# Substitutions in a minibinder against a bacterial restriction endonuclease domain-containing protein

The target was a restriction endonuclease domain-containing protein from bacteria.

Target sequence: MAATFAHESIPRQAAVPRSVDELLALDVPTLERLYREARVPAIQEVKGNLVGRMLPAPAAHPAVQDAMRAFARQSFFPWRGKTFAPRDAHGGEGWNRVFSDKNLWFRFTTSIGPSRAGAFDALHLDYDHPENPFFIRAIQDEIRTVAPGLWLGQAWLVLGGKPSLGENGRAWLALYFALQNP

Starting minibinder sequence: NEKAKKNLKEIQELVAKMVIAFGKGDFDEMDKLMKKLKKVLSDFLDNVGGDKELMKEYNDALTKLVFTLAGLQI

Backbone model:
């Protein structure tokens, strides 16, 4: 009975993505809009073993973006996701699970701060730590909440300066990614 | 713009070497290549002067680098 009356009085709204696979299907302009419209997550909201999905590089040709989507769907894609261990409301740490759920690689620390993508905040993942390979330390990620248990992320390649301090005027948006609760 | 073109050629060569090193699992070589690459990327941006065609090639090269690294983390 209730369902019969709901559709007459409620304006139709755009579907809200509910999974990393739904985010993978979206084009880059839609991902950019969703990232702007998303919310900043609280540090303690993001915890545990999250499922990950690589999303396209925004600067790539559309054909390359489609190839990245196809690669990301493969069962042998090596990145499984990220594991977050918040310490308190202000920060924490985490790792990437690569090749196996037991391979915890590339430690990052977390914080809330201004996004590189616009006039809003994001949860930042700072890889600039001495135990990481140099090719990883140049990466600075950020994530924002697009739906309960679903986060959209941006990986930035930071050129010059010290990445953890955000003191460079040169950063390049490498790709989007998605995270979800299992 | 000859400096930017020289930088771009070196970027393309370093990315190609990065792909090879990744295929071998040679993380020490990847580190060495990335240190060189960050410098040349910075030099390119200093020299490119808004040249749209060179920026397009720069983005193509970086996309290959991103594709190479994406399987490890992000």
């Amino acid at each position: 009975m209730a369902a019969t009356f709901a559709h007459e009085s409620i304006p139709r709204q755009a579907a809200v993505p509910r999974s990393v696979d739904e985010l993978l299907a979206l084009d880059v302009p839609t991902l950019e809009r969703l990232y702007r419209e998303a919310r900043v997550p609280a540090i303690q909201e993001v915890k545990g073993n999250l499922v990950g999905r690589m999303l396209p590089a925004p600067a790539a040709h559309p054909a390359v973006q489609d190839a990245m989507r196809a690669f990301a769907r493969q069962s042998f894609f090596p990145w499984r996701g990220k594991t977050f261990a918040p310490r308190d409301a202000h920060g924490g740490e985490g790792w990437n699970r690569v090749f196996s759920d037991k391979n915890l690689w590339f430690r990052f620390t977390t914080s809330i701060g201004p996004s590189r993508a616009g006039a809003f905040d994001a949860l930042h993942l700072d890889y600039d730590h001495p135990e990481n390979p140099f090719f990883i330390r140049a990466i600075q990620d950020e994530i924002r909440t697009v739906a309960p248990g679903l986060w959209l992320g941006q990986a930035w390649l930071v050129l010059g300066g010290k990445p953890s301090l955000g003191e460079n005027g040169r950063a390049w948006l490498a790709l989007y990614f998605a995270l979800q609760n299992p | 713009n000859e400096k930017a073109k020289k930088n771009l050629k070196e970027i393309q060569e370093l990315v190609a070497k990065m792909v090879i090193a990744f295929g071998k699992g040679d993380f020490d070589e990847m580190d060495k290549l990335m240190k060189k690459l960050k410098k040349v990327l910075s030099d390119f941006l200093d020299n490119v002067g808004g040249d749209k065609e060179l920026m397009k090639e720069y983005n193509d090269a970086l996309t290959k680098l991103v594709f190479t690294l994406a399987g490890l983390q992000i």

Nothing was measured experimentally; all structures and effects on binding are a model's predictions.

## The binder's C-terminal end and helix 2

The first mutant, L72I in helix 3 of the binder, had a neutral predicted effect, so the starting design remained the template. Leucine lay against target F106 and F135, whereas isoleucine kept F106 and exchanged F135 for V98 and W105. One hydrophobic arrangement apparently served as well as the other.

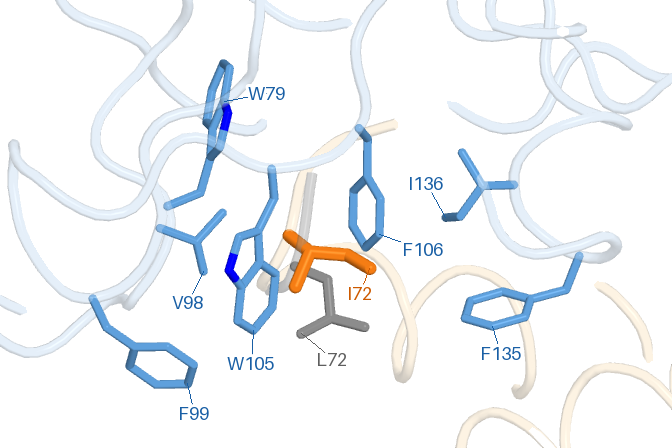
L72I near target V98, W105, F106 and F135, with the old side chain gray, the new one orange and target residues blue. Dashes in these pictures mark polar contacts in a single prediction; a bond that most other predictions lack is treated as absent in the text.

For D31L/A70F, the predicted effect was strongly negative, and the complex could not be modelled with confidence. In the template, D31 in helix 2 hydrogen-bonded to the backbone of target F134 and F135, which a leucine side chain cannot do. Binder A70 in helix 3 only grazed target M54 and L175, where a phenyl ring may not fit. Either substitution could have been responsible.

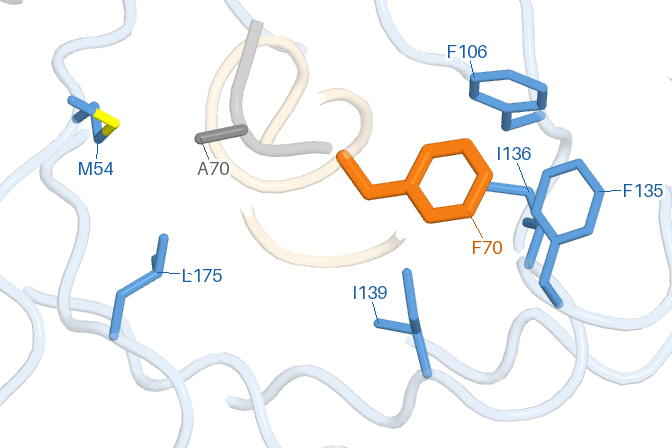
A70F with target M54, I139 and L175.

I74L, at the binder's C-terminus, was predicted to be neutral. Leucine retained the packing against target L175 and F177 and the backbone hydrogen bond to K82. It gave up target I139, A155 and the bond to Y127 but reached W79, which may have compensated.

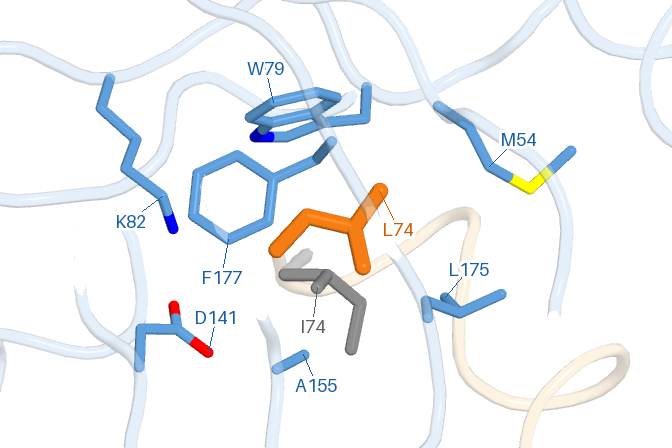
I74L among target W79, K82, L175 and F177.

G71Q in helix 3 had a large positive predicted effect and became the template. Glycine had scarcely reached the target, while glutamine rested against target F77 and P78. Elsewhere, binder K38, F67 and Q73 gained contacts with target L159, M54 and I139, respectively. The side chain probably covered unused surface, and replacing a flexible glycine may also have steadied the helix.

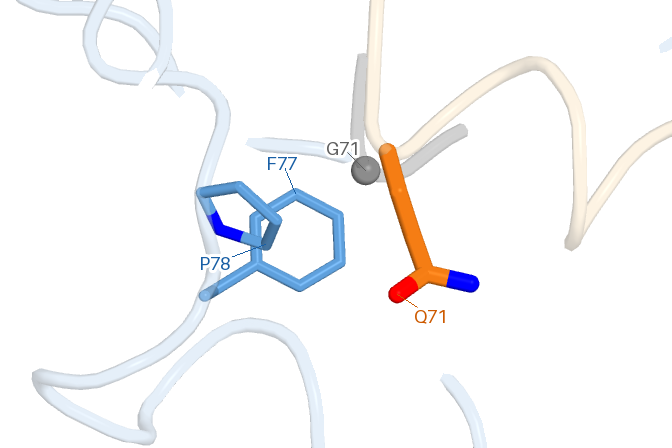
G71Q beside target F77 and P78.

On this template, F67W in helix 3 made no appreciable difference to predicted binding. Tryptophan kept the phenylalanine's contacts with target M54 and F71 and extended to target A67 and M68, while binder Q71 gained a backbone hydrogen bond with target W79. The smaller ring thus appeared sufficient, and it was retained.

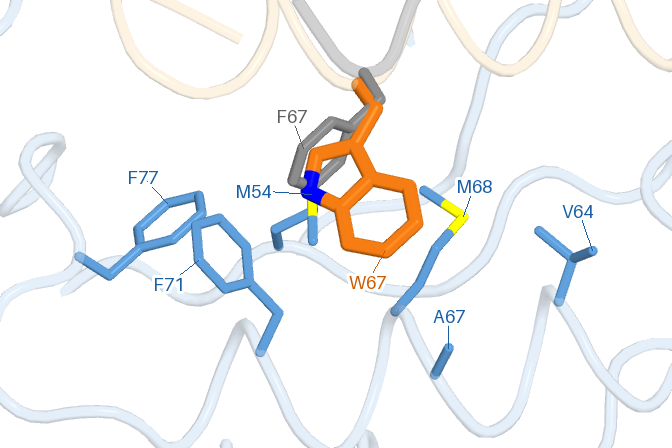
F67W against target M54, A67, M68 and F71.

I74L was tried again, now alongside Q71, and its predicted effect was again neutral. Both isomers packed against target W79, L175 and F177 and made the backbone hydrogen bond to K82. Leucine added target M54 and a bond to Y127 without evident benefit, so isoleucine stayed.

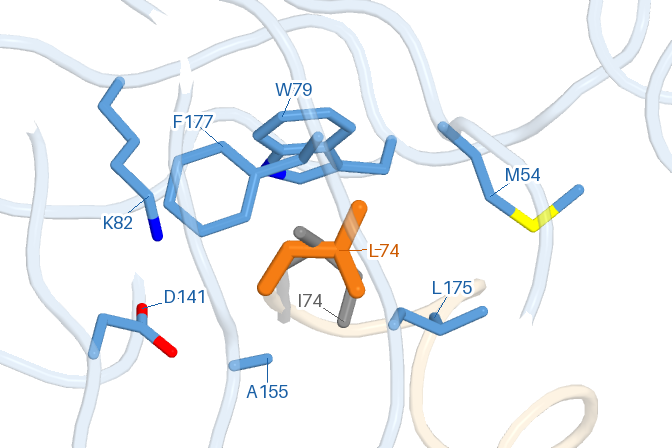
I74L with target M54, W79, K82, L175 and F177.

The predicted effect of F27L in helix 2 was strongly negative. Both side chains touched target F135, so the contacts alone did not explain the result. A broad aromatic ring may fit this patch, which also includes target W105 and F106, more closely than leucine does.

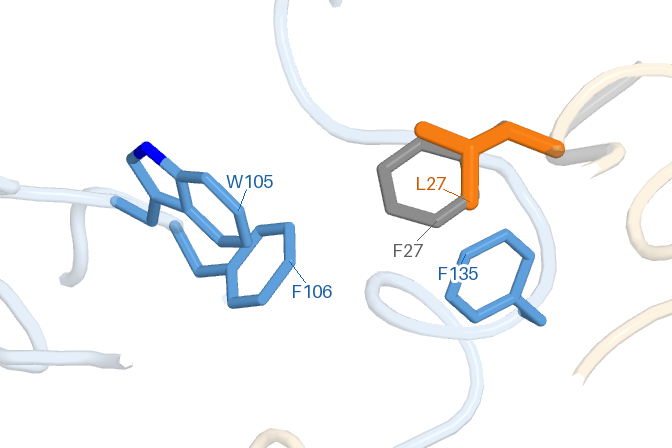
F27L near target W105, F106 and F135.

I74E carried a large negative predicted effect. Glutamate lay against target A155 and L175 but lost W79, F177 and the backbone hydrogen bond to K82, and it came close to target D141. Repulsion between like charges, together with the cost of placing a carboxylate among nonpolar groups, could explain why this position accepted leucine but not glutamate.

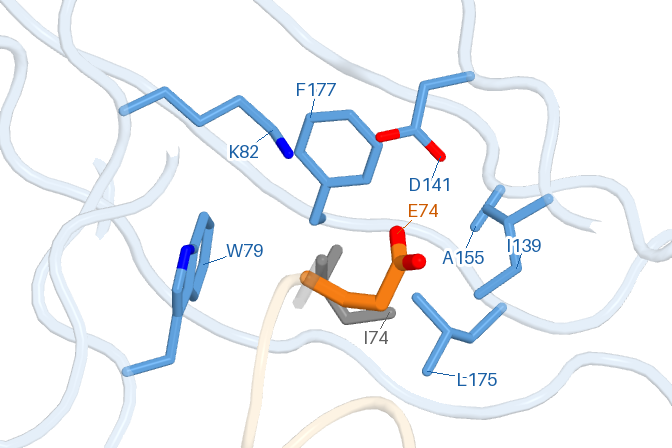
I74E among target K82, D141, A155 and L175.

With A70L, the predicted effect was strongly negative, and no reliable binding geometry emerged. The template's alanine sat just within reach of target M54, F77, W79 and L175. As the earlier mutant containing A70F had behaved similarly, this space was probably too tight for a large side chain, even a hydrophobic one.

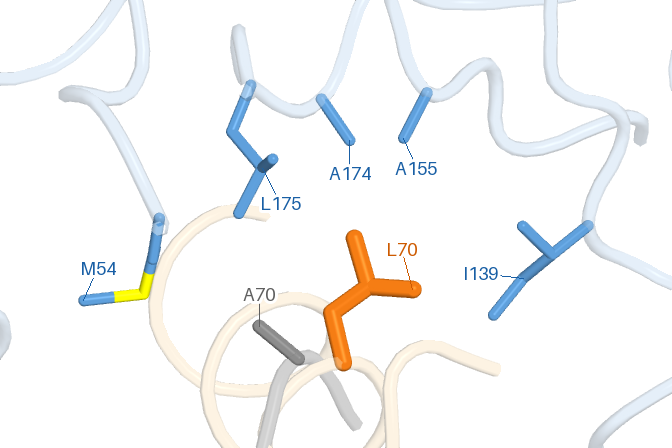
A70L with target M54, A155, A174 and L175.

Q73A, in the binder's C-terminal tail, gave a positive predicted effect and was carried forward. Glutamine had packed against target Y127, I136 and I139, whereas alanine only brushed its surroundings. Binder L45 and Y58 gained contacts with target W172, and binder I74 traded target L175 for M54. Removing a polar amide from a largely hydrophobic site may have let the binder settle more favorably.

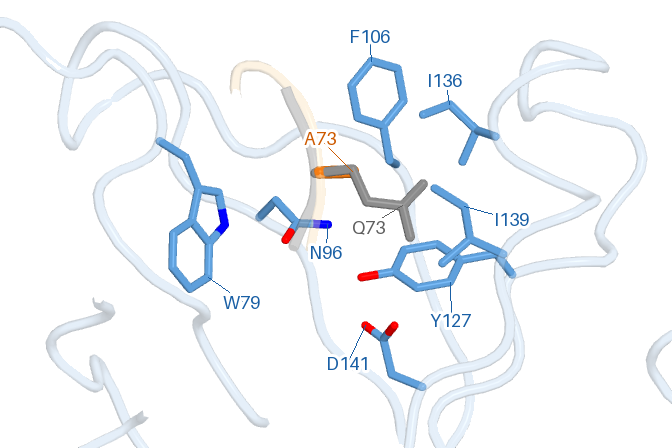
Q73A near target F106, Y127, I136 and I139.

## Helices 2 and 3 along target F134, F135 and W172

D31E had a strongly negative predicted effect relative to the G71Q/Q73A template. Glutamate still touched target F134 but lost P133 and the hydrogen bonds to the backbone of F134 and F135. Since the charge was unchanged, length was the likely cause: aspartate seemed to place its carboxylate precisely at the start of this target helix.

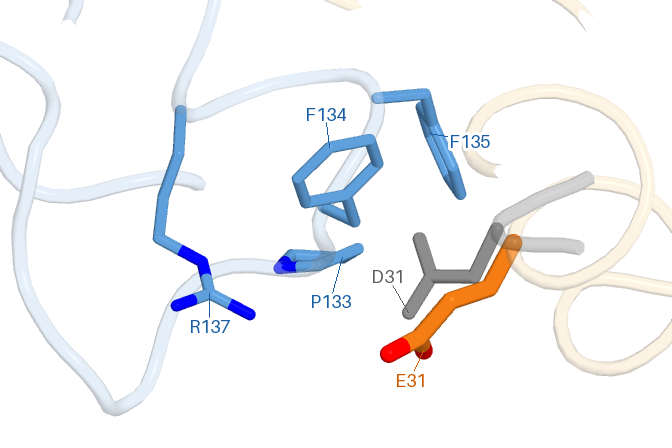
D31E beside target P133, F134 and F135.

For L45Y/F67Y, the predicted effect was negative. Binder position 45, in helix 2, shifted from target W172 to R170, while position 67 kept target F71 but exchanged M54 and F77 for M68. A hydroxyl may be unwelcome on the nonpolar surface around position 67, although the two substitutions were not separated.

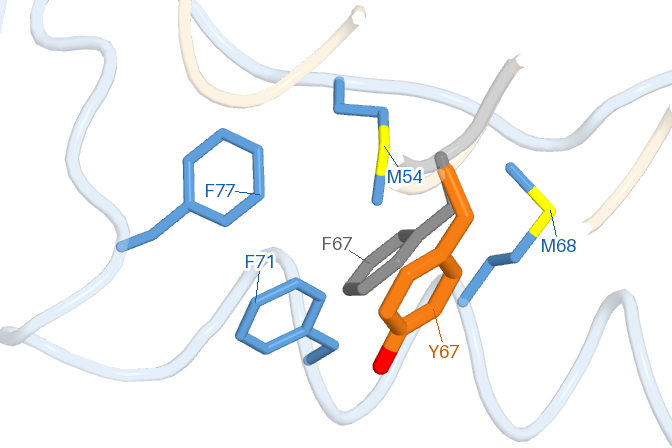
F67Y with target M54, M68, F71 and F77.

L65Y in helix 3 also came out negative in the prediction. Leucine had made only glancing contact with target L157, whereas tyrosine packed against it and hydrogen-bonded to the backbone of target F135. However, binder N59 and V66 replaced L45 and Y58 at target W172, and binder T63 left target A60. The larger ring may have displaced the helix at a cost exceeding its local gains.

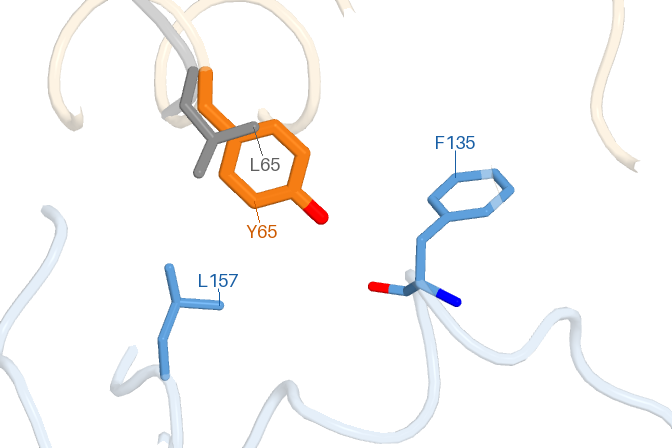
L65Y beside target F135 and L157.

M30L/K35W, both in helix 2, produced a large negative predicted effect. The substituted positions still met target F135 and F134, respectively, but binder F27, Y58 and T63 lost their contacts with target F106, W172 and A60. This suggested a wider shift in the fit, which could not be assigned to either substitution.

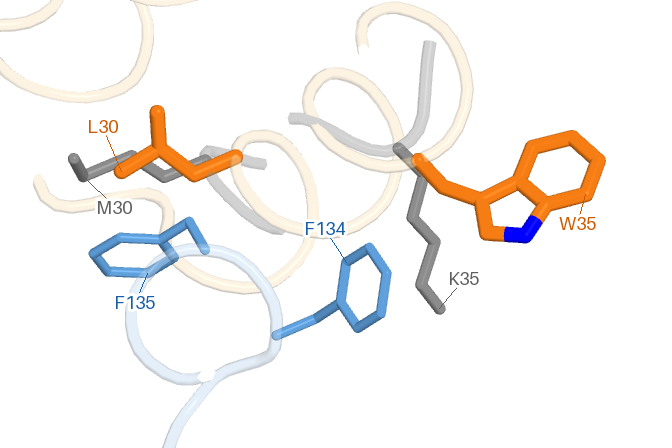
M30L/K35W against target F134 and F135.

S42A, farther along helix 2, was neutral in its predicted effect and was not kept. Serine had lightly touched target L159 and R170, and alanine stayed marginally in contact with R170. The hydrogen bond from binder Y58 to target W172 disappeared, suggesting that neither it nor the serine hydroxyl was essential.

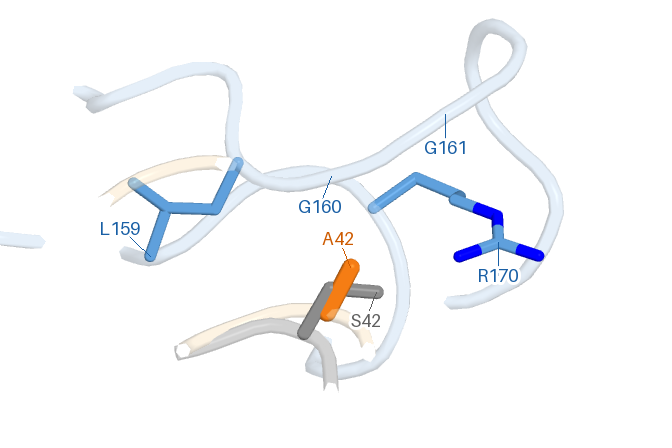
S42A near target L159 and R170.

The predicted effect of V66A/L72I in helix 3 was positive, and both substitutions entered the template. Binder position 66 kept target A174 and exchanged L175 for W172, while binder N59 replaced Y58 as the hydrogen-bond partner of that tryptophan. Binder I72 added target V98 and W105 to F106, this time without losing F135. L72I alone had been neutral on the starting design, so the smaller residue at 66 may have allowed a closer fit, but V66A was never tested alone.

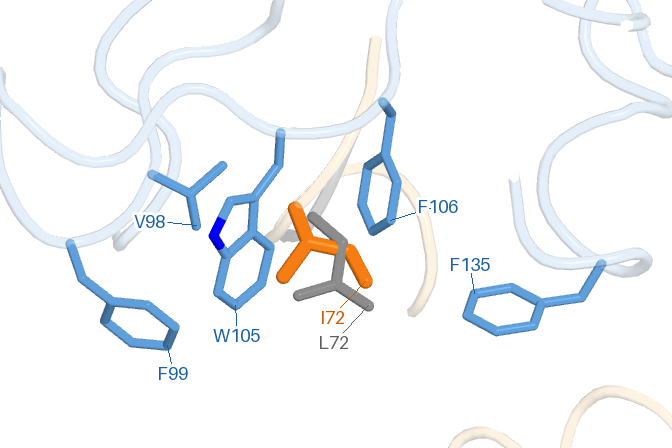
L72I among target V98, W105, F106 and F135.

L62M in helix 3 left predicted binding essentially unchanged, and leucine was retained. Both side chains rested on target W172, and binder L69 picked up a contact with target L157. The indole ring appeared to accept either of these similarly sized nonpolar partners.

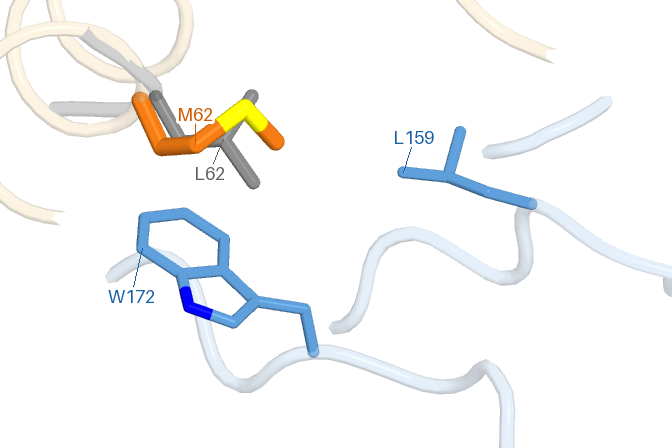
L62M with target L159 and W172.

For D31M/I72V, the prediction was a strongly negative effect. Methionine kept contact with target F134 but lost P133 and the backbone hydrogen bonds. Valine held target V98, W105 and F106 but no longer reached F135, and binder F27 lost target F106. The result was consistent with the other D31 mutants, though the shorter side chain at 72 may have contributed.

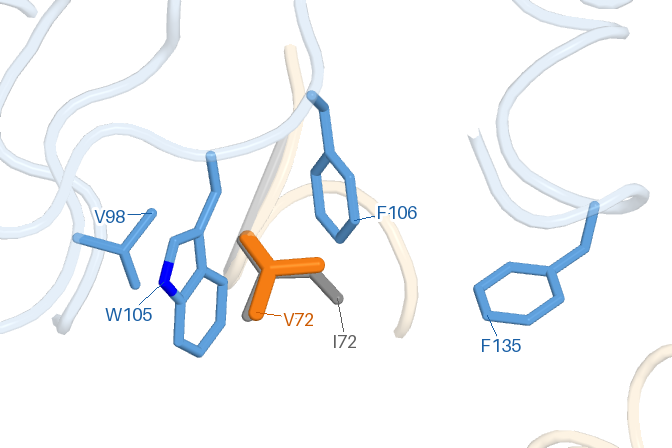
I72V near target V98, W105, F106 and F135.

## The interface as a whole

The best design carried V66A/G71Q/L72I/Q73A. Together these had a large positive predicted effect relative to the start, and the interface was modelled with confidence.

Final minibinder sequence: NEKAKKNLKEIQELVAKMVIAFGKGDFDEMDKLMKKLKKVLSDFLDNVGGDKELMKEYNDALTKLAFTLAQIAI

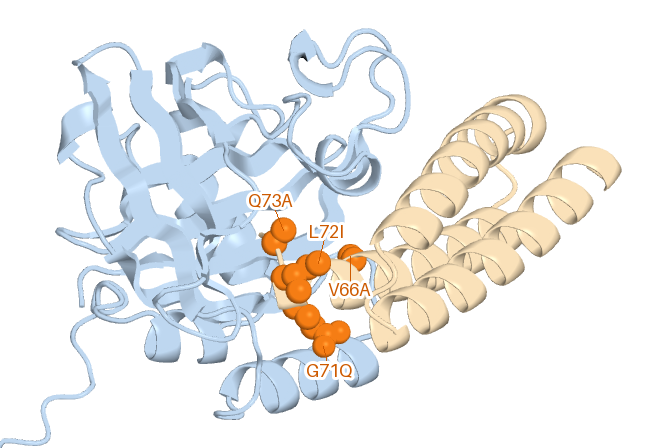
The final complex, with the target pale blue, the binder pale orange and the V66A/G71Q/L72I/Q73A side chains as orange spheres.

The predictions favored a mainly hydrophobic binding face with a few precisely placed polar groups. On helix 2, binder F27, M30 and M34 gathered around target F135, with phenylalanine preferred to leucine at 27. Aspartate at 31 bonded to the backbone of target F134 and F135, and every mutant lacking it fared far worse. Binder D46 formed a salt bridge with target R170, though its importance was not tested.

On helix 3 and the tail, the predictions favored leucine or methionine at 62 against target W172, phenylalanine or tryptophan at 67 against target M54 and F71, and glutamine over glycine at 71 against target F77 and P78. Alanine suited binder positions 70 and 73, and also 66 when paired with isoleucine at 72. Position 74 accepted isoleucine or leucine, with its backbone bonded to target K82. The changes to avoid, as modelled, were replacing D31, shrinking F27, adding bulk at 70, placing tyrosine at 65 and bringing a negative charge near target D141.